The target was peroxiredoxin from Burkholderiales.

Target sequence: MVTATRLGKPYCVEIGNGRSVVRSDTHKDGQGGDAGMRPHELLESALAACVCMSIDLAARRAGVTLPACTADVAVDRLDHETGFDIALRFAAPLSHAQQTLVRDAVQASPVARTLGKPIRVRPATIVSG

Starting antibody Fv, numbered sequentially along each chain: VH: QVQLQESGPGLVKPSETLSLTCTVSGFSVGSAFLHWVRQAPGKGLEWLGVIFSSGRTEYNTPFTSRLTISVDTSKNQFSLKLSSVTAADTAVYYCARYRNSSGLHWGQGTLVTVSS VL: EIVLTQSPDFQSVTPKEKVTITCRASQSVFDALHWYQQKPDQSPKLLIKHAKTLVSGIPSRFSGSGSGTDFTLTINSLEAEDAATYYCQQSNLFPLTFGQGTKLEIK

All structures and effects on binding are computed estimates, and none was measured.

## Trial 1

Heavy-chain E58L, in CDR-H2, was predicted to be unfavorable for binding. Glu58 had rested against target Arg89 and formed a salt bridge with it, whereas the leucine variant could not be placed confidently on the target. Leucine offers packing but no charge, so the lost ion pair was the likely cause. The starting design remained the incumbent.

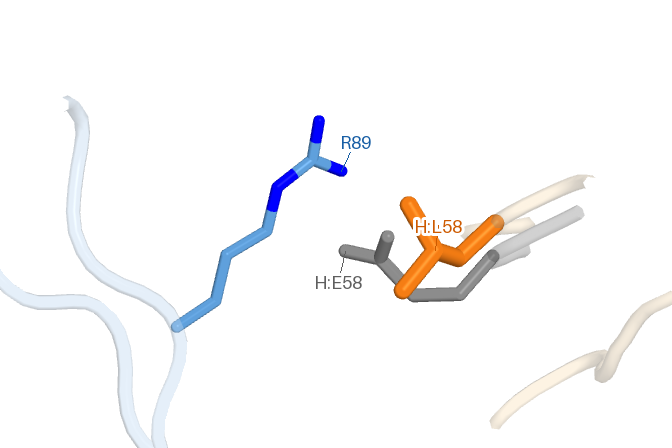
Heavy-chain E58L beside target Arg89, with the old side chain gray, the new one orange and the target blue. Each close-up shows one of several predicted models, with close polar atoms joined by dashes; only those that persist from model to model count as bonds in the text.

## Trial 2

In silico, the affinity of the heavy-chain S53I and R97E variant declined sharply relative to the incumbent. Ser53 in CDR-H2 had made no consistent contact, while Arg97 in CDR-H3 had formed a salt bridge with target Asp76. No reliable complex emerged. Placing a glutamate near that aspartate may have caused repulsion, although the isoleucine could also have contributed. Both mutations were dropped.

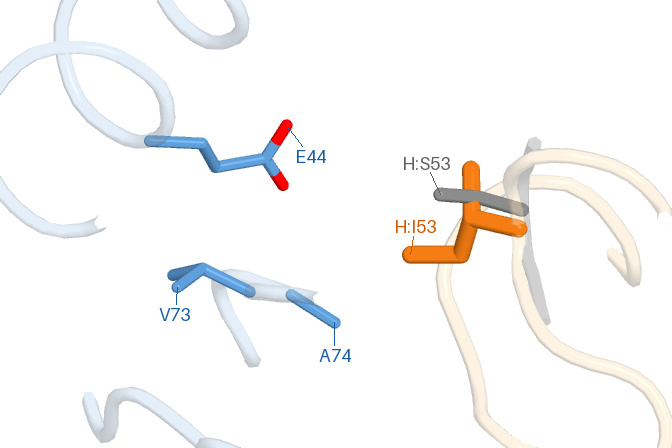
Heavy-chain S53I with target Glu44, Val73 and Ala74.

## Trial 3

The variant with light-chain N92D and L93N, both in CDR-L3, showed much poorer predicted binding. Asn92 had hydrogen-bonded to Gln99 and Arg103 on a target helix, and Leu93 had leaned against Gln99. Aspartate might have seemed a good partner for Arg103, but the variant's binding mode was too uncertain to show what either new residue did. Neither was retained.

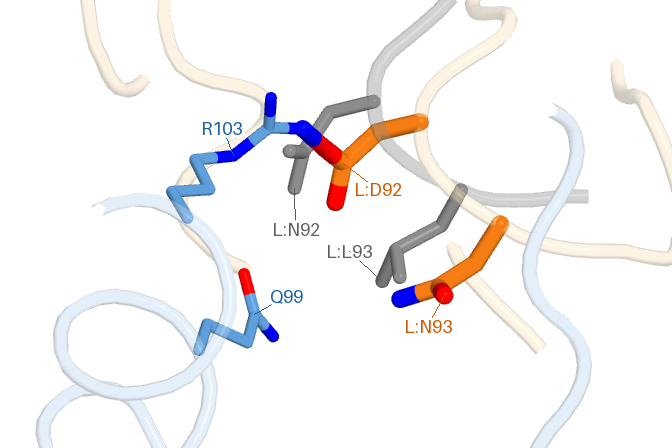
Light-chain N92D and L93N with target Gln99 and Arg103.

## Trial 4

For heavy-chain S53F with light-chain Q27N, the computed change in binding was a decrease. Ser53 had lacked a stable partner, and Gln27 in CDR-L1 had only grazed target Gln99. The variant had no dependable placement, and those sparse original contacts did not explain why. The incumbent stood.

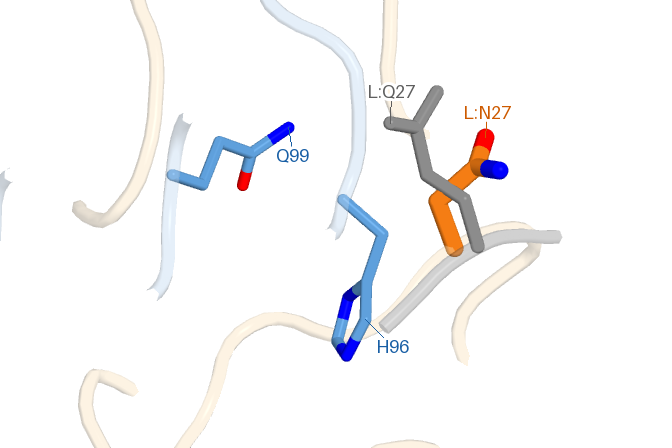
Light-chain Q27N with target His96 and Gln99.

## Trial 5

Once light-chain F30A and L93H were in the sequence, expected affinity was far lower. Phe30 in CDR-L1 had covered Gln99, Thr100 and Arg103 of the target helix, with Leu93 also touching Gln99. The variant gave no trustworthy complex and was discarded. Alanine cannot cover the surface that an aromatic ring does, which offered a plausible explanation, but its effect was not separated from that of the histidine.

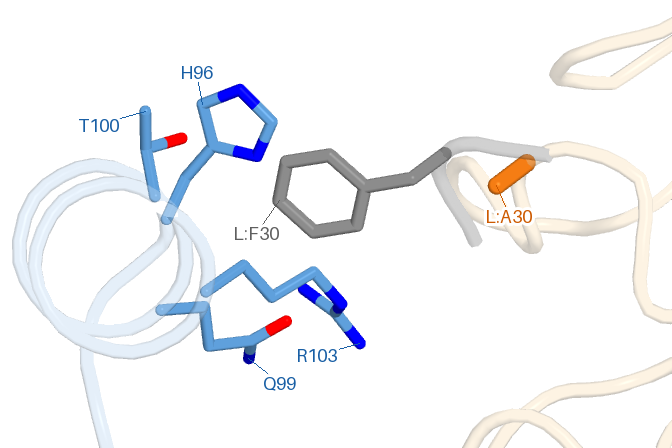
Light-chain F30A with target His96, Gln99, Thr100 and Arg103.

## Trial 6

Introducing heavy-chain R56Q and N100Q increased predicted affinity for the target. Arg56 in CDR-H2 had formed a salt bridge with target Asp72, but had also lain against the like-charged target Arg89. Gln56 gave up the bridge and hydrogen-bonded to Arg89, probably relieving repulsion. In CDR-H3, Gln100 preserved the backbone hydrogen bond that Asn100 had made to target Asp85.

Elsewhere, heavy-chain Phe52 and light-chain Phe94 gained contact with Arg89. Target Asp76 acquired a hydrogen bond from heavy-chain Ser101 and lost its salt bridge with heavy-chain Arg97. This trial alone could not divide the credit between the mutations, and both were carried forward.

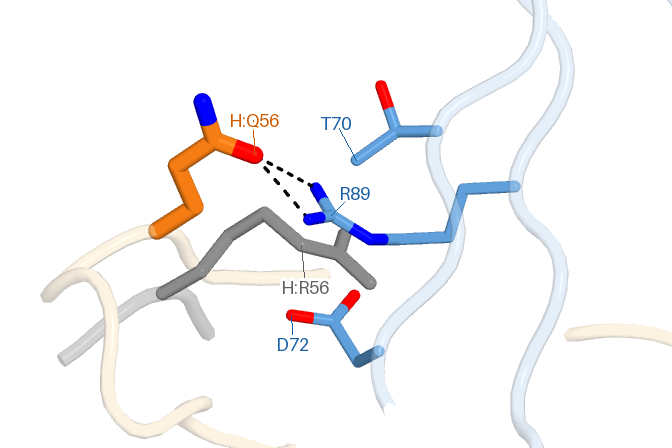
Heavy-chain R56Q with target Thr70, Asp72 and Arg89.

## Trial 7

Heavy-chain T57A together with light-chain L93S was modelled as favorable for binding. Neither threonine nor alanine at position 57 in CDR-H2 engaged the target consistently, and Ser93 only brushed target Gln99, where leucine had made fuller contact. The contacts did not account for the gain, although a large side chain at light-chain position 93 appeared dispensable. Both mutations entered the incumbent.

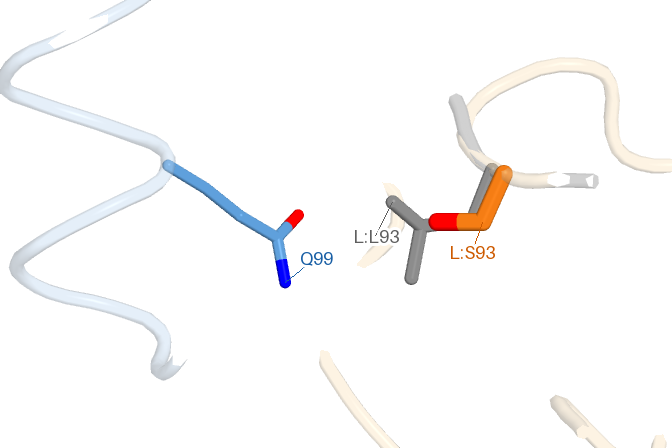
Light-chain L93S with target Gln99.

## Trial 8

With heavy-chain Y98R and S101T in CDR-H3, computed affinity fell far below that of the incumbent. Tyr98 had made only marginal contact with target Asp85, and Ser101 had hydrogen-bonded to target Asp76. The variant could not be positioned reliably and was rejected. The added charge or the branched threonine may have disturbed the loop, even though threonine retains a hydroxyl group.

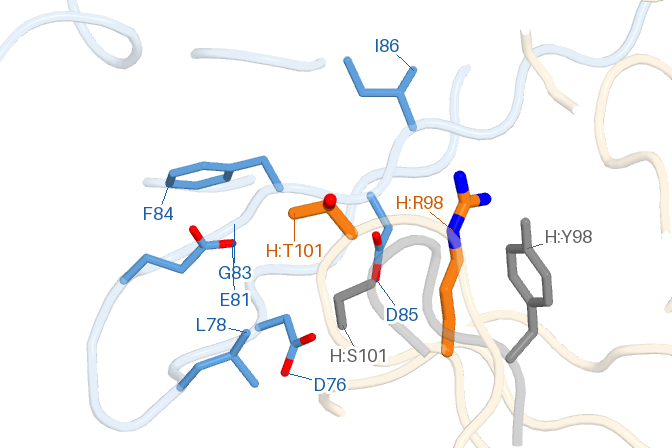
Heavy-chain Y98R and S101T with target residues including Asp76, Leu78, Glu81 and Asp85.

## Trial 9

The heavy-chain S31N and S101D variant showed poorer modelled binding. In CDR-H1, Asn31 traded the serine's faint contact with target Ala74 and Val75 for a hydrogen bond to target Arg38. Asp101 lost the hydrogen bond to target Asp76 and settled against target Leu78, close to the negative charge of target Glu81.

The salt bridge from heavy-chain Arg97 to Asp76 returned, and light-chain Phe30 gained contact with target Thr100. The cost of placing an acid in an acidic patch may have outweighed these additions. The incumbent was kept.

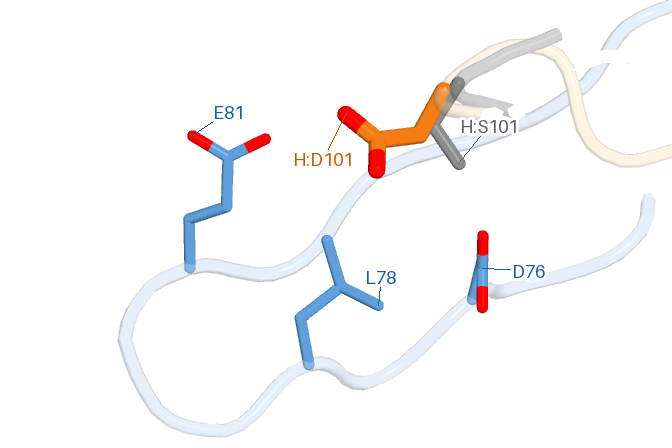
Heavy-chain S101D with target Asp76, Leu78 and Glu81.

## Trial 10

The predicted effect of heavy-chain R99N was a large decrease in binding. Arg99 in CDR-H3 had lain along target Asp76 and formed a salt bridge with it. With the shorter, neutral asparagine, no convincing bound arrangement was found. Because the mutation came alone, it marked Arg99 as important, probably for its charge and reach, and the arginine stayed.

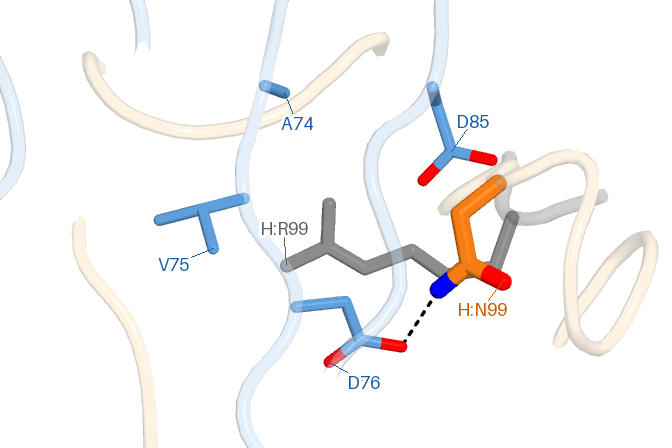
Heavy-chain R99N with target Ala74, Val75, Asp76 and Asp85.

## Trial 11

With heavy-chain F52D and R99K in place, affinity was expected to be much lower. Phe52 in CDR-H2 had rested against target Asp72 and Arg89, so aspartate removed a ring and potentially brought a like charge near Asp72. Lysine kept the charge of Arg99 but not the guanidinium group that had engaged target Asp76. The complex was too uncertain to distinguish these effects, and neither mutation was adopted.

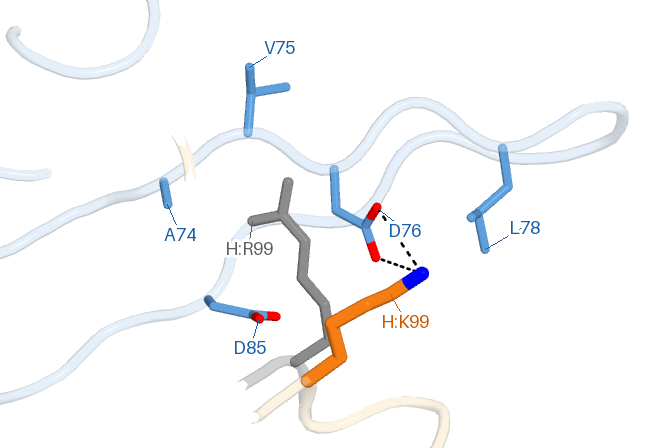
Heavy-chain R99K with target Ala74, Val75, Asp76, Leu78 and Asp85.

## Trial 12

Introducing heavy-chain F52L and Q56R greatly decreased computed affinity. Leu52 still touched target Asp72 but no longer reached target Arg89, and Arg56 replaced the glutamine's hydrogen bond to Arg89 with contact between like charges. Light-chain Phe94 also lost Arg89, while heavy-chain Ser54 gained a hydrogen bond to Asp72. The poorer environment around Arg89 was a likely cause, and the pair was set aside.

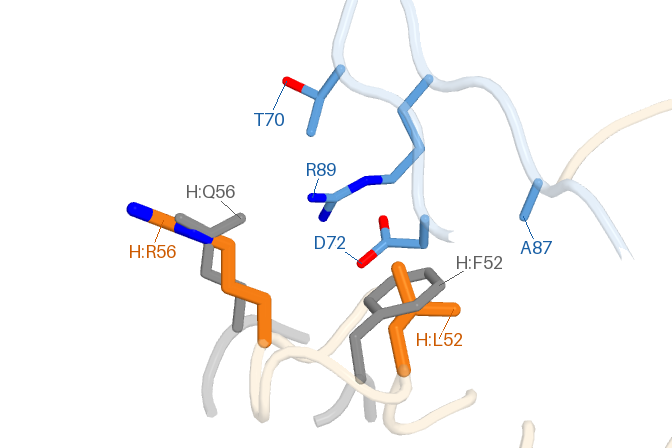
Heavy-chain F52L and Q56R with target Thr70, Asp72, Ala87 and Arg89.

## Trial 13

Heavy-chain L104F, in CDR-H3, was predicted to be favorable for binding. Neither residue made sustained contact with the target, so the interface offered no direct explanation. The larger ring may have supported the loop from within the antibody, but this remained conjecture. The variant became the incumbent.

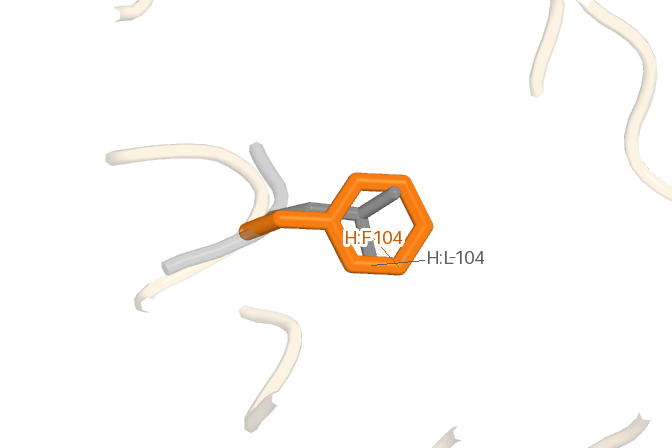
Heavy-chain L104F, with no target residue near enough to be drawn.

## Trial 14

In silico, the variant with heavy-chain Y98H and light-chain S28N lost affinity relative to the incumbent. His98, like the tyrosine, only skimmed target Asp85, while Asn28 in CDR-L1 sat more closely against target His96 than serine had. These contacts left the decline unexplained, and neither mutation was carried forward.

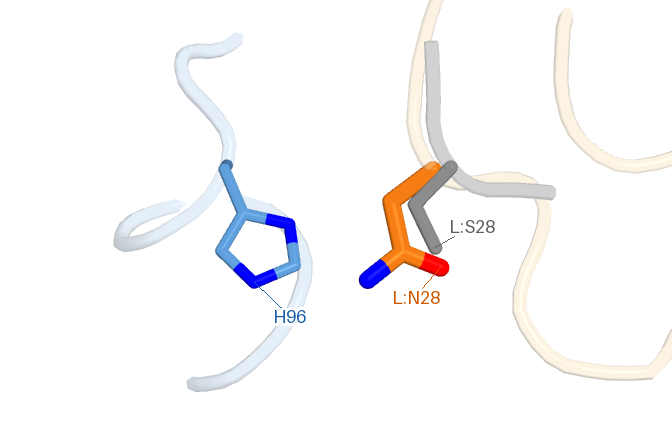
Light-chain S28N with target His96.

## Trial 15

The heavy-chain Q56R variant showed much poorer predicted binding. Arg56 recovered its salt bridge with target Asp72, and heavy-chain Phe52 gained contact with target Ala87, but the hydrogen bond to target Arg89 gave way to adjacent positive charges. This reversion isolated position 56 and suggested that suiting Arg89 mattered more than pairing with Asp72. Gln56 was retained.

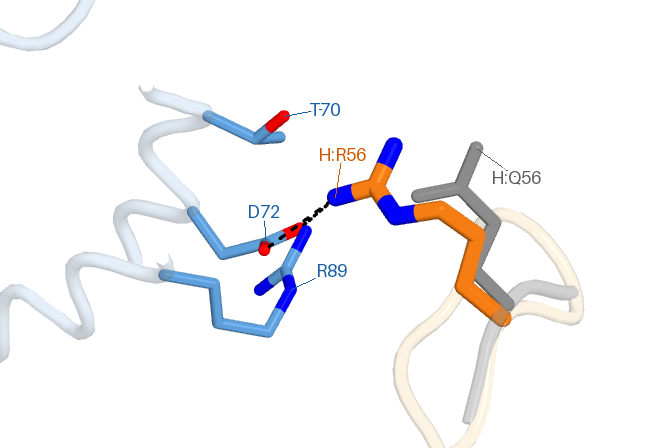
Heavy-chain Q56R with target Thr70, Asp72 and Arg89.

## Final design

The best design came from trial 13 and carried heavy-chain R56Q, T57A, N100Q and L104F with light-chain L93S. It was predicted to bind far better than the starting design, and its interface was modelled with moderate confidence.

Final sequence: VH: QVQLQESGPGLVKPSETLSLTCTVSGFSVGSAFLHWVRQAPGKGLEWLGVIFSSGQAEYNTPFTSRLTISVDTSKNQFSLKLSSVTAADTAVYYCARYRQSSGFHWGQGTLVTVSS VL: EIVLTQSPDFQSVTPKEKVTITCRASQSVFDALHWYQQKPDQSPKLLIKHAKTLVSGIPSRFSGSGSGTDFTLTINSLEAEDAATYYCQQSNSFPLTFGQGTKLEIK

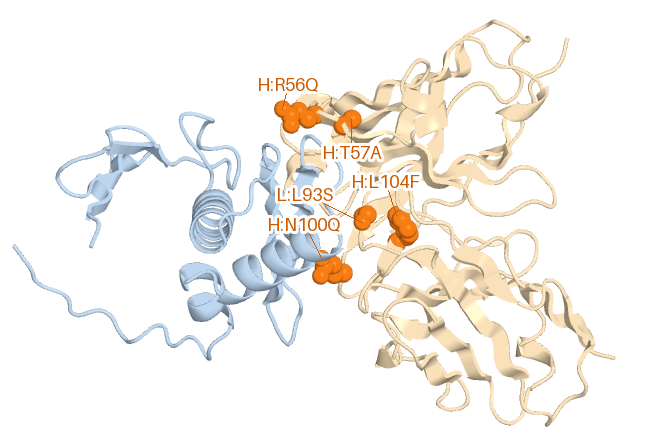
The final complex, with the target pale blue, the binder pale orange and the side chains that differ from the start as orange spheres.

## What the predictions favored

On the target's strands, the predictions favored surrounding Arg89 with a neutral hydrogen-bonding residue at heavy-chain position 56 and an acid at 58. Aromatic contact came from heavy-chain Phe52, which was only replaced alongside other mutations, and from the untested heavy-chain Phe33 and light-chain Phe94. Target Asp76 was best served by arginine at heavy-chain position 99, accompanied by a hydrogen bond from heavy-chain Ser101, while heavy-chain Gln100 kept a backbone hydrogen bond to target Asp85.

On the target helix, the favored design retained the aromatic light-chain Phe30 against His96, Gln99 and Arg103, the amide of light-chain Asn92 at Gln99, and the untested acidic light-chain Asp31 at Arg103. Away from direct contact, phenylalanine was preferred to leucine at heavy-chain position 104.

The clearest things to avoid were arginine at heavy-chain position 56 and loss of the salt bridges made by heavy-chain Glu58 and Arg99. Paired mutations argued more tentatively against acids at heavy-chain positions 52, 97 and 101 and against shrinking light-chain Phe30. An added salt bridge did not ensure better predicted binding when a like charge lay close by.